Client: The target is a DUF4440 domain-containing protein from Hyellaceae: MKISDEDFNELKDLEEKLWKAETRFDKNWMNKVLSSDFFEIGRSGKTYTREMTICCEPSEIPADLPLSNFKVSLIREDIAQVTYISSVNYQDGLEKGLRSSLWSKQSGEWKLEFHQGTPLYSAE

My starting nanobody, numbered sequentially along its chain, is: EVQLQASGGGLVQAGGSLRLSCAASRSIDDLDDSGWYRQAPGKQRELVASIRGDGITNYPDSVKGRFAISRDNAENTVYLQMNSLKPEDTAVYYCNTFYLDPLLFWGQGTQVTVSS

Structure prediction before any mutation:
Amino acid sequence: MKISDEDFNELKDLEEKLWKAETRFDKNWMNKVLSSDFFEIGRSGKTYTREMTICCEPSEIPADLPLSNFKVSLIREDIAQVTYISSVNYQDGLEKGLRSSLWSKQSGEWKLEFHQGTPLYSAE
Amino acid sequence: EVQLQASGGGLVQAGGSLRLSCAASRSIDDLDDSGWYRQAPGKQRELVASIRGDGITNYPDSVKGRFAISRDNAENTVYLQMNSLKPEDTAVYYCNTFYLDPLLFWGQGTQVTVSS
Repeated sequence: MKISDEDFNELKDLEEKLWKAETRFDKNWMNKVLSSDFFEIGRSGKTYTREMTICCEPSEIPADLPLSNFKVSLIREDIAQVTYISSVNYQDGLEKGLRSSLWSKQSGEWKLEFHQGTPLYSAE
Repeated sequence: EVQLQASGGGLVQAGGSLRLSCAASRSIDDLDDSGWYRQAPGKQRELVASIRGDGITNYPDSVKGRFAISRDNAENTVYLQMNSLKPEDTAVYYCNTFYLDPLLFWGQGTQVTVSS
């Protein structure tokens, strides 16, 4: 299946907003974007619930935008797998990660179903 | 919400011990990787201990065998036990934790001064 340019750009915009403090810590926006069954897997394999993801204190997200190597694969017309490389500039150094997100289109709106990142220790 | 309060610093004689505490505002079981760092005047901040969400610890050679990081779920606290302290361990010590990757939270520093 081939994704439309409109859906590709919308998914890219939504994913990038998750990396911007002004949207990531906007609880109303997060409640709209995250599906009711959303969960994510953290760097050590811990799982985090929808509530835990939404209810966190604002902080800086020193990530490089736009997201690198951004790809979308339509599994079905209303189900998209998004993958990319994240780059975060922590005080102690740059950390790259491989990211995977699963989005579903519900009532004409893309909702995030799942996210997982895996830190890369060797960039390149 | 994740807020960290580091404490336990002070003045100690060389060869002595100190235990630093990093109290978290949320259950320590919900936190992922945590670490202790230090920064001496004019130097860059450096890692001195880390503990992963799965409990695996790591230390640089400069403190290995002398420093130990641990967690106490009952106290919602990450500890740094520092033994056999040397004047070169003098620094401001900071704790941090990941909660949701990539979100990283830092505590305020606590001063450790080791006199000869």

Consultant: Every structure here is computed, and every outcome comes from comparing predicted interfaces rather than from measurement.

Client: I need a binder at least as good as the parent sequence, meaning the best so far. Does Tyr99Phe, in CDR3, clear that bar?

Consultant: Yes, it is predicted to roughly match it, though the parent stays. Phenylalanine still rests against target Tyr48 but loses the contacts with Met52 and Cys56. The binder's Leu100 picks up Met52, which may compensate.

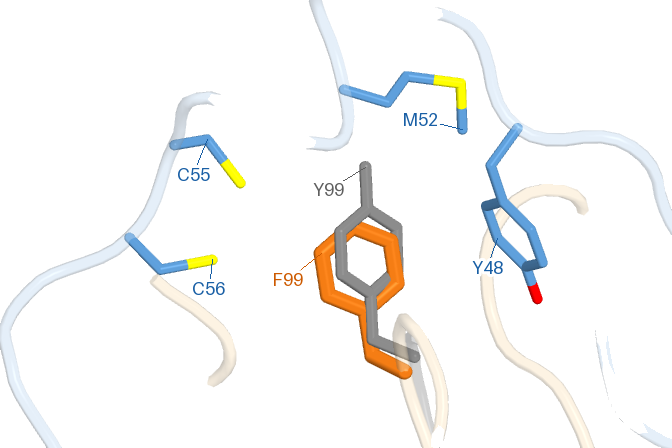
Tyr99Phe beside target Tyr48, Met52 and Cys56, with the old side chain gray, the new one orange and target residues blue. Here and below, any dashes link polar atoms that lie close in one sampled model; only those that persist from model to model count as bonds in the text.

Client: Would Asp29Asn + Asp33Phe, in CDR1, be a gain or a loss for binding?

Consultant: A large predicted loss, with no reliable placement on the target. Asp29 bonds through its backbone to target Lys46, and Asp33 forms a salt bridge with target Arg43. Phenylalanine cannot keep that bridge, but either edit could be responsible.

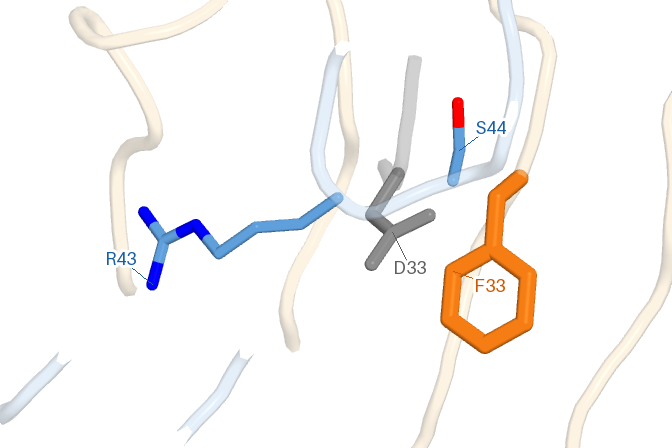
Asp33Phe near target Arg43 and Ser44.

Client: Is the effect of Phe98Leu + Leu100Phe on affinity positive, negative or null?

Consultant: Strongly negative in the prediction, and the binding mode becomes uncertain. Phe98 lies against target Arg43 and Tyr90, while Leu100 fits among target Glu40, Tyr48, Thr53 and Cys56. Removing one ring and adding another may spoil both fits.

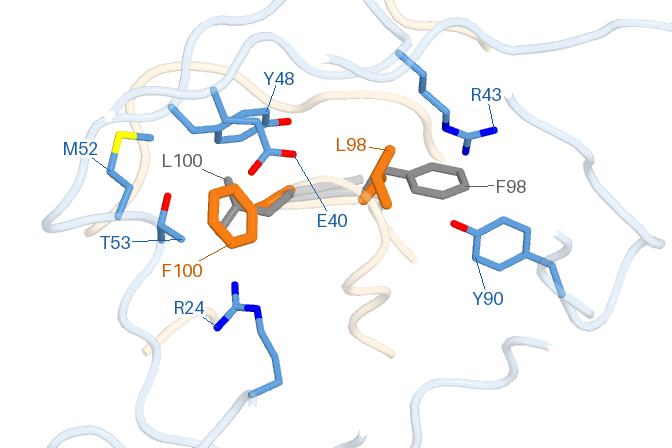
Phe98Leu + Leu100Phe with target Glu40, Arg43, Tyr48 and Tyr90.

Client: Does Leu100Trp + Asp101Arg hold up against the parent?

Consultant: No, it is predicted to fall far short, without a dependable pose. Asp101 pairs with target Arg43 and Arg99, so arginine would probably be repelled. Tryptophan may also crowd Leu100's site.

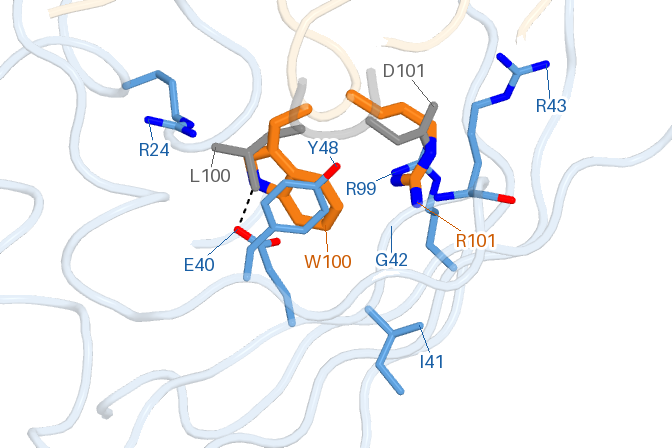
Leu100Trp + Asp101Arg with target Glu40, Arg43, Tyr48 and Arg99.

Client: Would Tyr99Phe + Pro102Phe help or hurt?

Consultant: Neither, by prediction, so the parent stays. Phe102 keeps proline's contact with target Trp19 and its backbone bond to Tyr90, and also reaches Ile61. Phe99 loses steady contact, perhaps offsetting that.

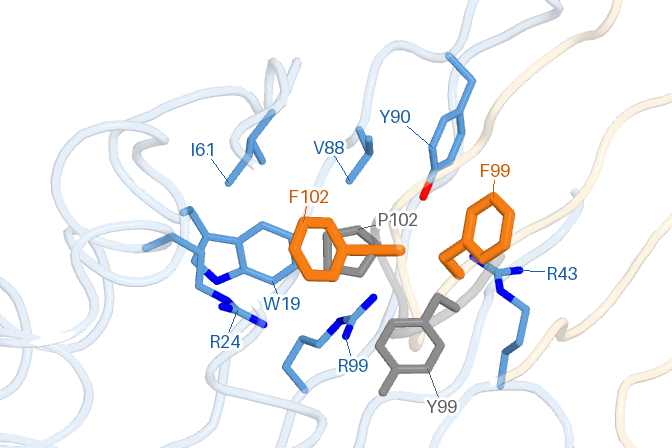
Tyr99Phe + Pro102Phe with target Trp19, Ile61 and Tyr90.

Client: What is the effect of Leu103Val?

Consultant: Negative for predicted affinity. Leucine touches target Phe25 and Ile61, whereas the shorter valine keeps Phe25 but trades Ile61 for Cys56. The binder's Tyr99 also loses packing. This hydrophobic patch seems to need leucine's reach.

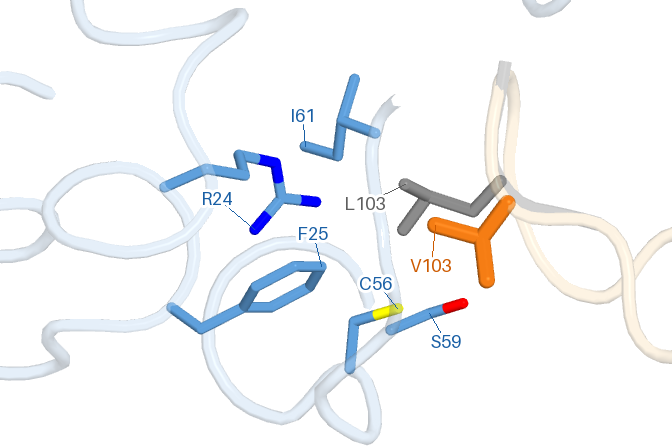
Leu103Val with target Phe25, Cys56 and Ile61.

Client: Does Leu100Gly + Pro102Tyr clear the bar?

Consultant: Yes, it is predicted to surpass the parent, and replaces it. Gly100 gives up leucine's packing but makes backbone hydrogen bonds to target Arg43 and Tyr48. Tyr102 keeps proline's contacts, adds target Ile61 and hydrogen-bonds to the backbone of target Leu18. Together they apparently outweigh Asp101's lost salt bridge to Arg43.

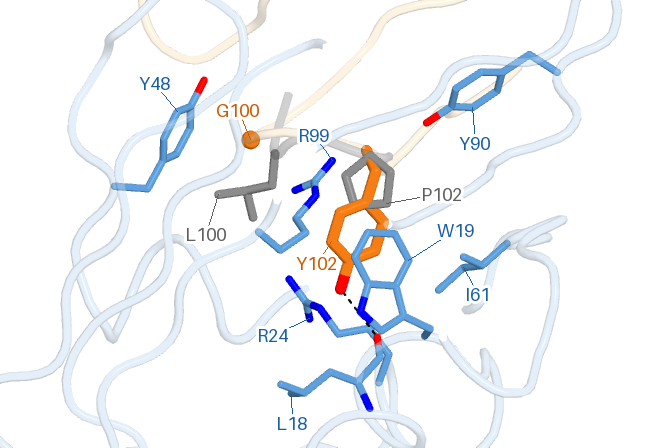
Leu100Gly + Pro102Tyr with target Leu18, Trp19, Tyr48 and Ile61.

Client: Is Tyr102Leu + Phe105Leu a gain or a loss?

Consultant: A predicted loss, with a shifted pose. Leu102 retains target Trp19 and Tyr90 but loses Leu18 and Ile61. Leu105 leaves target Phe25, Cys56 and Ser59, which phenylalanine covers. One or both sites probably need the larger ring.

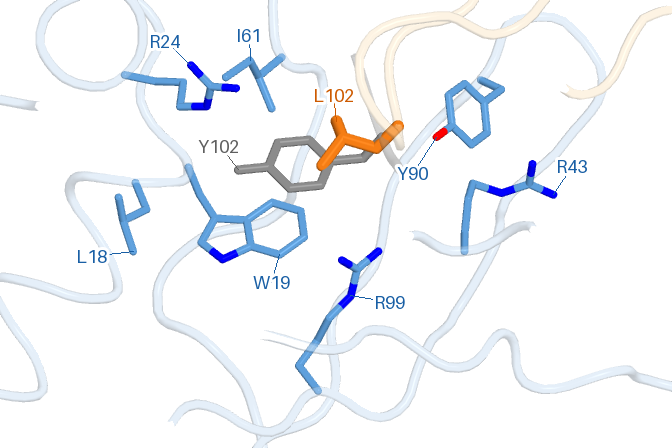
Tyr102Leu with target Leu18, Trp19, Ile61 and Tyr90.

Client: Which way does Gly100Asp + Asp101Ser move affinity?

Consultant: Down, as modelled. Asp100 gains a salt bridge to target Arg24, but loses glycine's bond to Arg43 and sits near the like-charged Glu40. Ser101 reduces the salt bridge with target Arg99 to a hydrogen bond. The acid seems better placed at 101.

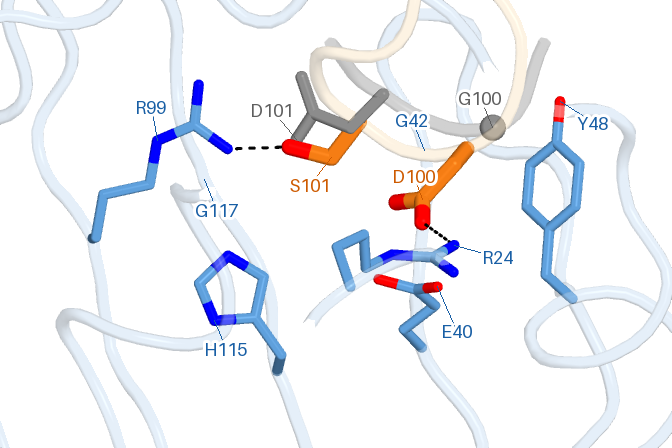
Gly100Asp + Asp101Ser with target Arg24, Glu40 and Arg99.

Client: Is Asp30Asn + Asp101Leu at least as good as the parent?

Consultant: No, it is expected to fall short. Asn30 preserves the contacts with target Tyr48 and Met52. Leu101 packs more widely, including against target Glu40, Ile41 and His115, but forfeits the salt bridge to Arg99. That suggests extra packing cannot replace the charge pair.

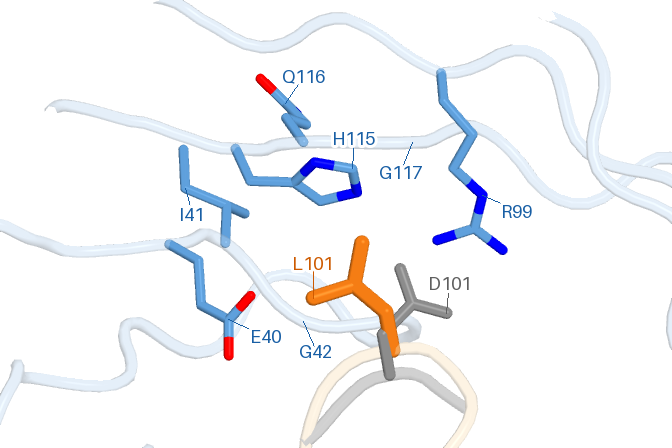
Asp101Leu with target Glu40, Ile41, Arg99 and His115.

Client: Would Gly100Lys be a gain or a loss?

Consultant: A predicted gain, giving a new parent. In place of glycine's backbone bonds, lysine lays its chain along target Tyr48, Met52 and Thr53 and forms a salt bridge with Glu40. That seems to outweigh having target Arg24 nearby. The pose also shifts, pairing the binder's Asp30 and Asp32 with target Lys46 and Arg43.

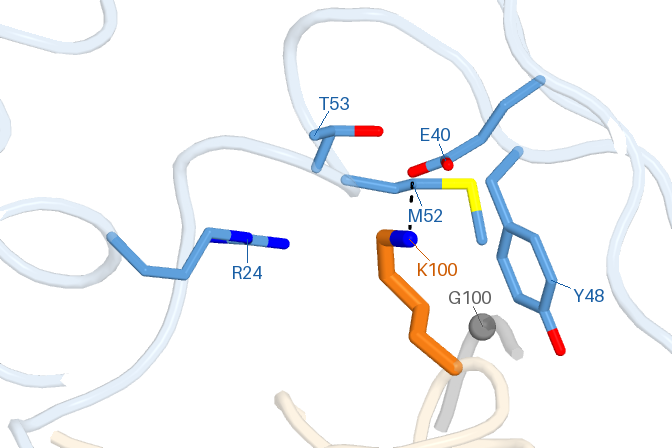
Gly100Lys with target Arg24, Glu40, Tyr48, Met52 and Thr53.

Client: Is the effect of Leu103Met + Leu104Glu positive, negative or null?

Consultant: Strongly negative, with no trustworthy predicted pose. In this parent, Leu103 nestles against target Arg24, Phe25 and Ile61. Leu104 packs against target Glu60 and Pro62, with backbone bonds to Ser59 and Glu60. An acid beside Glu60 could be repelled, though methionine may contribute too.

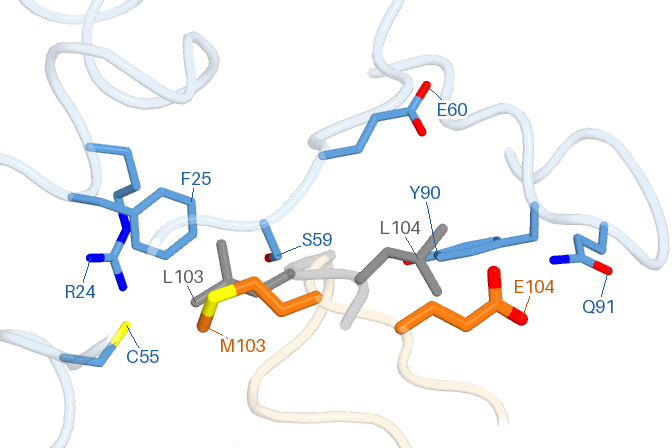
Leu103Met + Leu104Glu with target Arg24, Phe25, Ser59 and Glu60.

Client: Does Phe98Gln + Phe105Leu meet the bar?

Consultant: No, it is predicted to miss by a wide margin, and its placement is unclear. Phe98 now contacts target Pro62, Tyr90 and Gln91, and Phe105 touches target Ser59. Losing both rings plausibly removes too much packing surface.

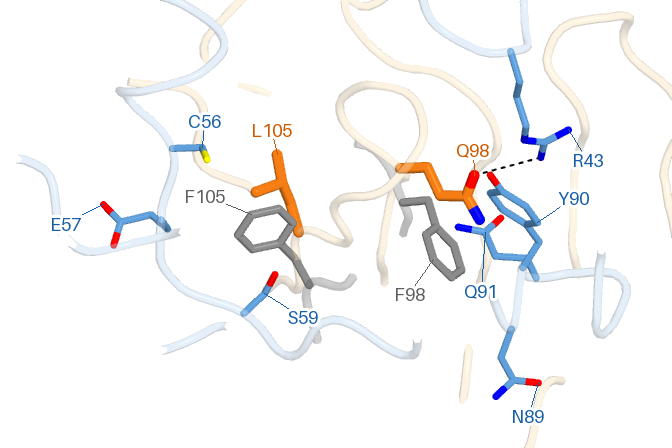
Phe98Gln + Phe105Leu with target Ser59, Tyr90 and Gln91.

Client: Would Tyr99Met + Leu103Val strengthen or weaken binding?

Consultant: Weaken it greatly, in the prediction. Tyr99's contact with target Cys56 and Leu103's with Arg24, Phe25 and Ile61 disappear as the binder shifts. Methionine only grazes target Tyr48, and valine only brushes Ser59. This fits valine's earlier showing, without clearing methionine.

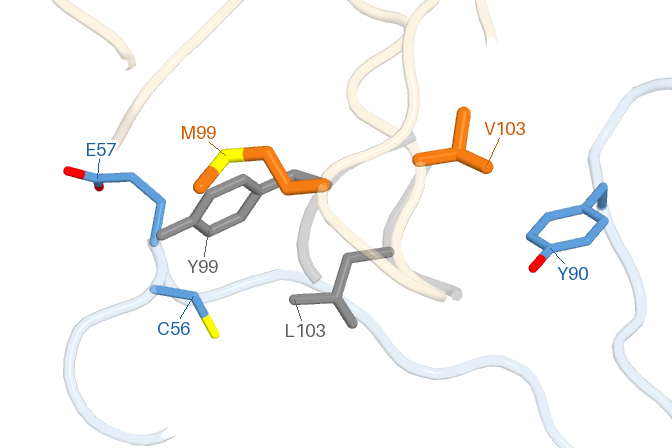
Tyr99Met + Leu103Val near target Cys56, Glu57 and Tyr90, with the old binder laid onto the new pose.

Client: What does Phe98Leu + Leu104His do to affinity?

Consultant: The computed effect is strongly negative, and no pose is convincing. Both original side chains touch target Pro62, so a smaller residue and a more polar one may undo a shared hydrophobic contact.

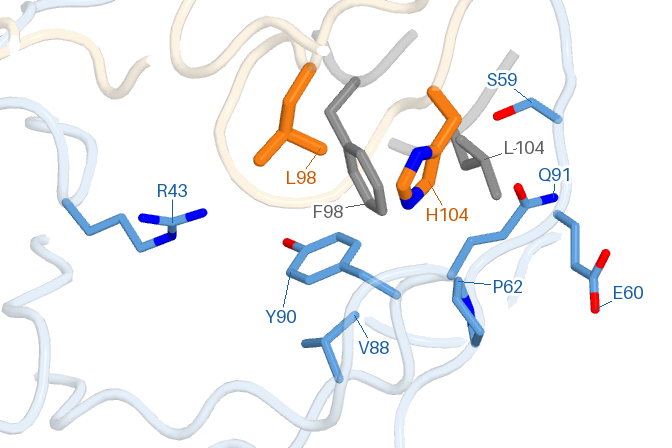
Phe98Leu + Leu104His with target Glu60, Pro62 and Tyr90.

Client: Does Ser34Thr + Tyr102Phe keep up with the parent?

Consultant: No, it is predicted to fall far behind. Ser34, in CDR1, only skims target Gln91, and threonine makes no lasting contact. Phe102 keeps target Ile61 and gains a backbone bond to Tyr90, but loses Trp19 and Val88. CDR1 also loses salt bridges. Why such small edits do so much is unclear.

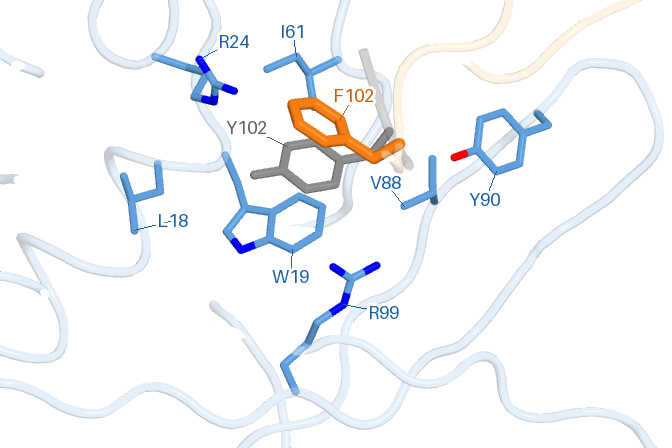
Tyr102Phe with target Trp19, Ile61, Val88 and Tyr90.

Client: Is Leu104Lys a gain or a loss?

Consultant: A large predicted loss. The pose moves, and lysine reaches target Tyr90 and forms a salt bridge with Asp92, abandoning leucine's hold on Ser59, Glu60 and Pro62. The new charge pair appears a poor trade for that anchor.

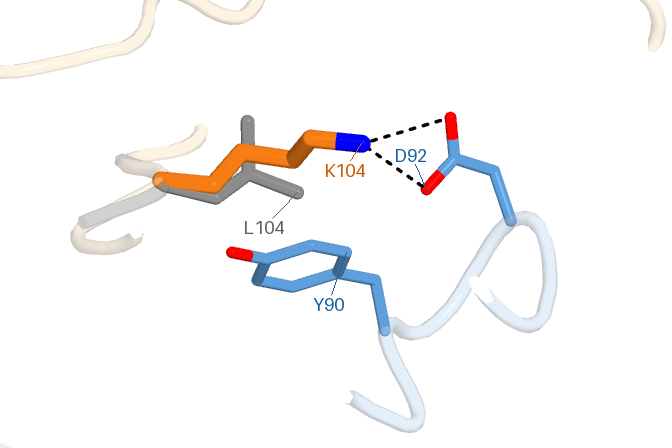
Leu104Lys with target Tyr90 and Asp92, with the old binder laid onto the new pose.

Client: Is the effect of Asp33Ser + Gly53Glu positive, negative or null?

Consultant: Positive by prediction, so this becomes the parent. Ser33 gives up the salt bridge to target Arg43 and packing on Tyr90, but adds a hydrogen bond to Gln91 and removes a like charge near Asp92. In CDR2, Glu53 touches target Ser44, where glycine had no steady contact. Either edit could drive the gain.

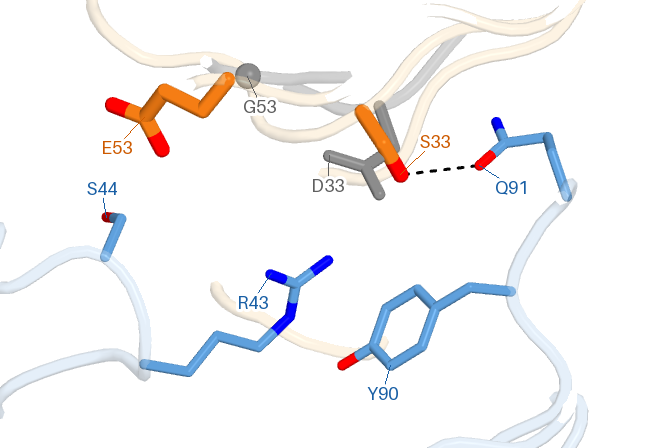
Asp33Ser + Gly53Glu with target Arg43, Ser44, Tyr90 and Gln91.

Client: Does Arg52Leu clear the bar?

Consultant: No, it is predicted to fall far short, with no reliable pose. Arg52, in CDR2, makes only glancing contact with target Asp92, which does not explain so large a drop.

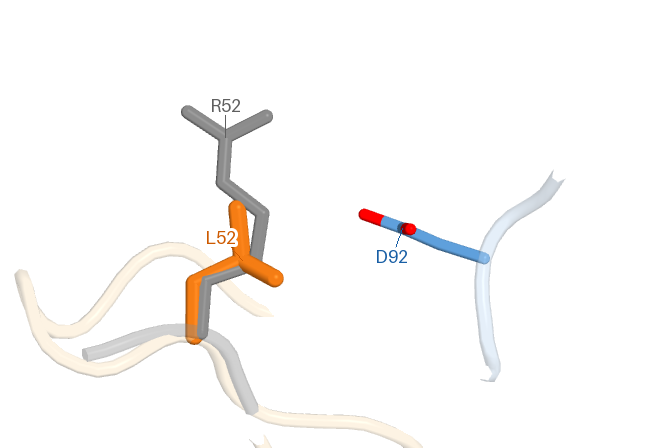
Arg52Leu near target Asp92, with the variant laid onto the earlier design's pose.

Client: Which design is best overall?

Consultant: The one carrying Asp33Ser + Gly53Glu + Leu100Lys + Pro102Tyr relative to the start. It is predicted to bind far better, with a confidently modelled interface: EVQLQASGGGLVQAGGSLRLSCAASRSIDDLDSSGWYRQAPGKQRELVASIREDGITNYPDSVKGRFAISRDNAENTVYLQMNSLKPEDTAVYYCNTFYKDYLLFWGQGTQVTVSS

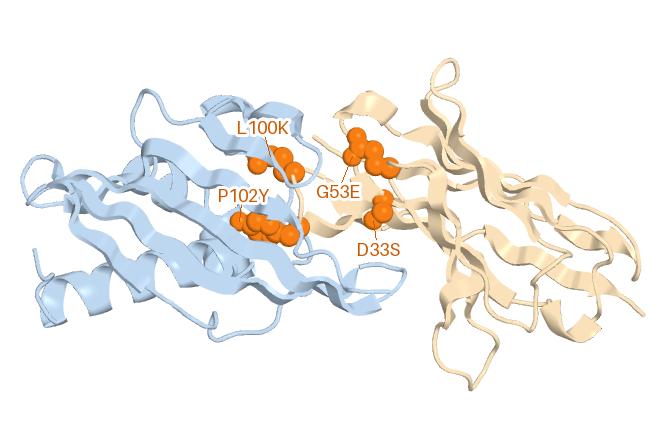
The final complex, with the target pale blue, the binder pale orange and side chains that differ from the start as orange spheres.

Client: So what does this target want from a binder?

Consultant: The predictions favor an interface carried mainly by CDR3. They favor lysine at 100 to reach target Glu40, aspartate at 101 for target Arg43 and Arg99, and tyrosine at 102 against target Leu18, Trp19 and Ile61. Leucines at 103 and 104 cover the target's Phe25 patch and its Ser59 to Pro62 loop, flanked by phenylalanines at 98 and 105. Position 99 tolerates phenylalanine, at least in the starting design. Outside CDR3, they favor keeping Arg52 and combining Ser33, beside target Gln91, with Glu53.

The clearest things to avoid are valine at 103, lysine at 104 and leucine at 52. Judging only from paired edits, the predictions also disfavor bulky rings or an acid at 100, losing the acid at 101, and giving up the rings at 98, 102 or 105.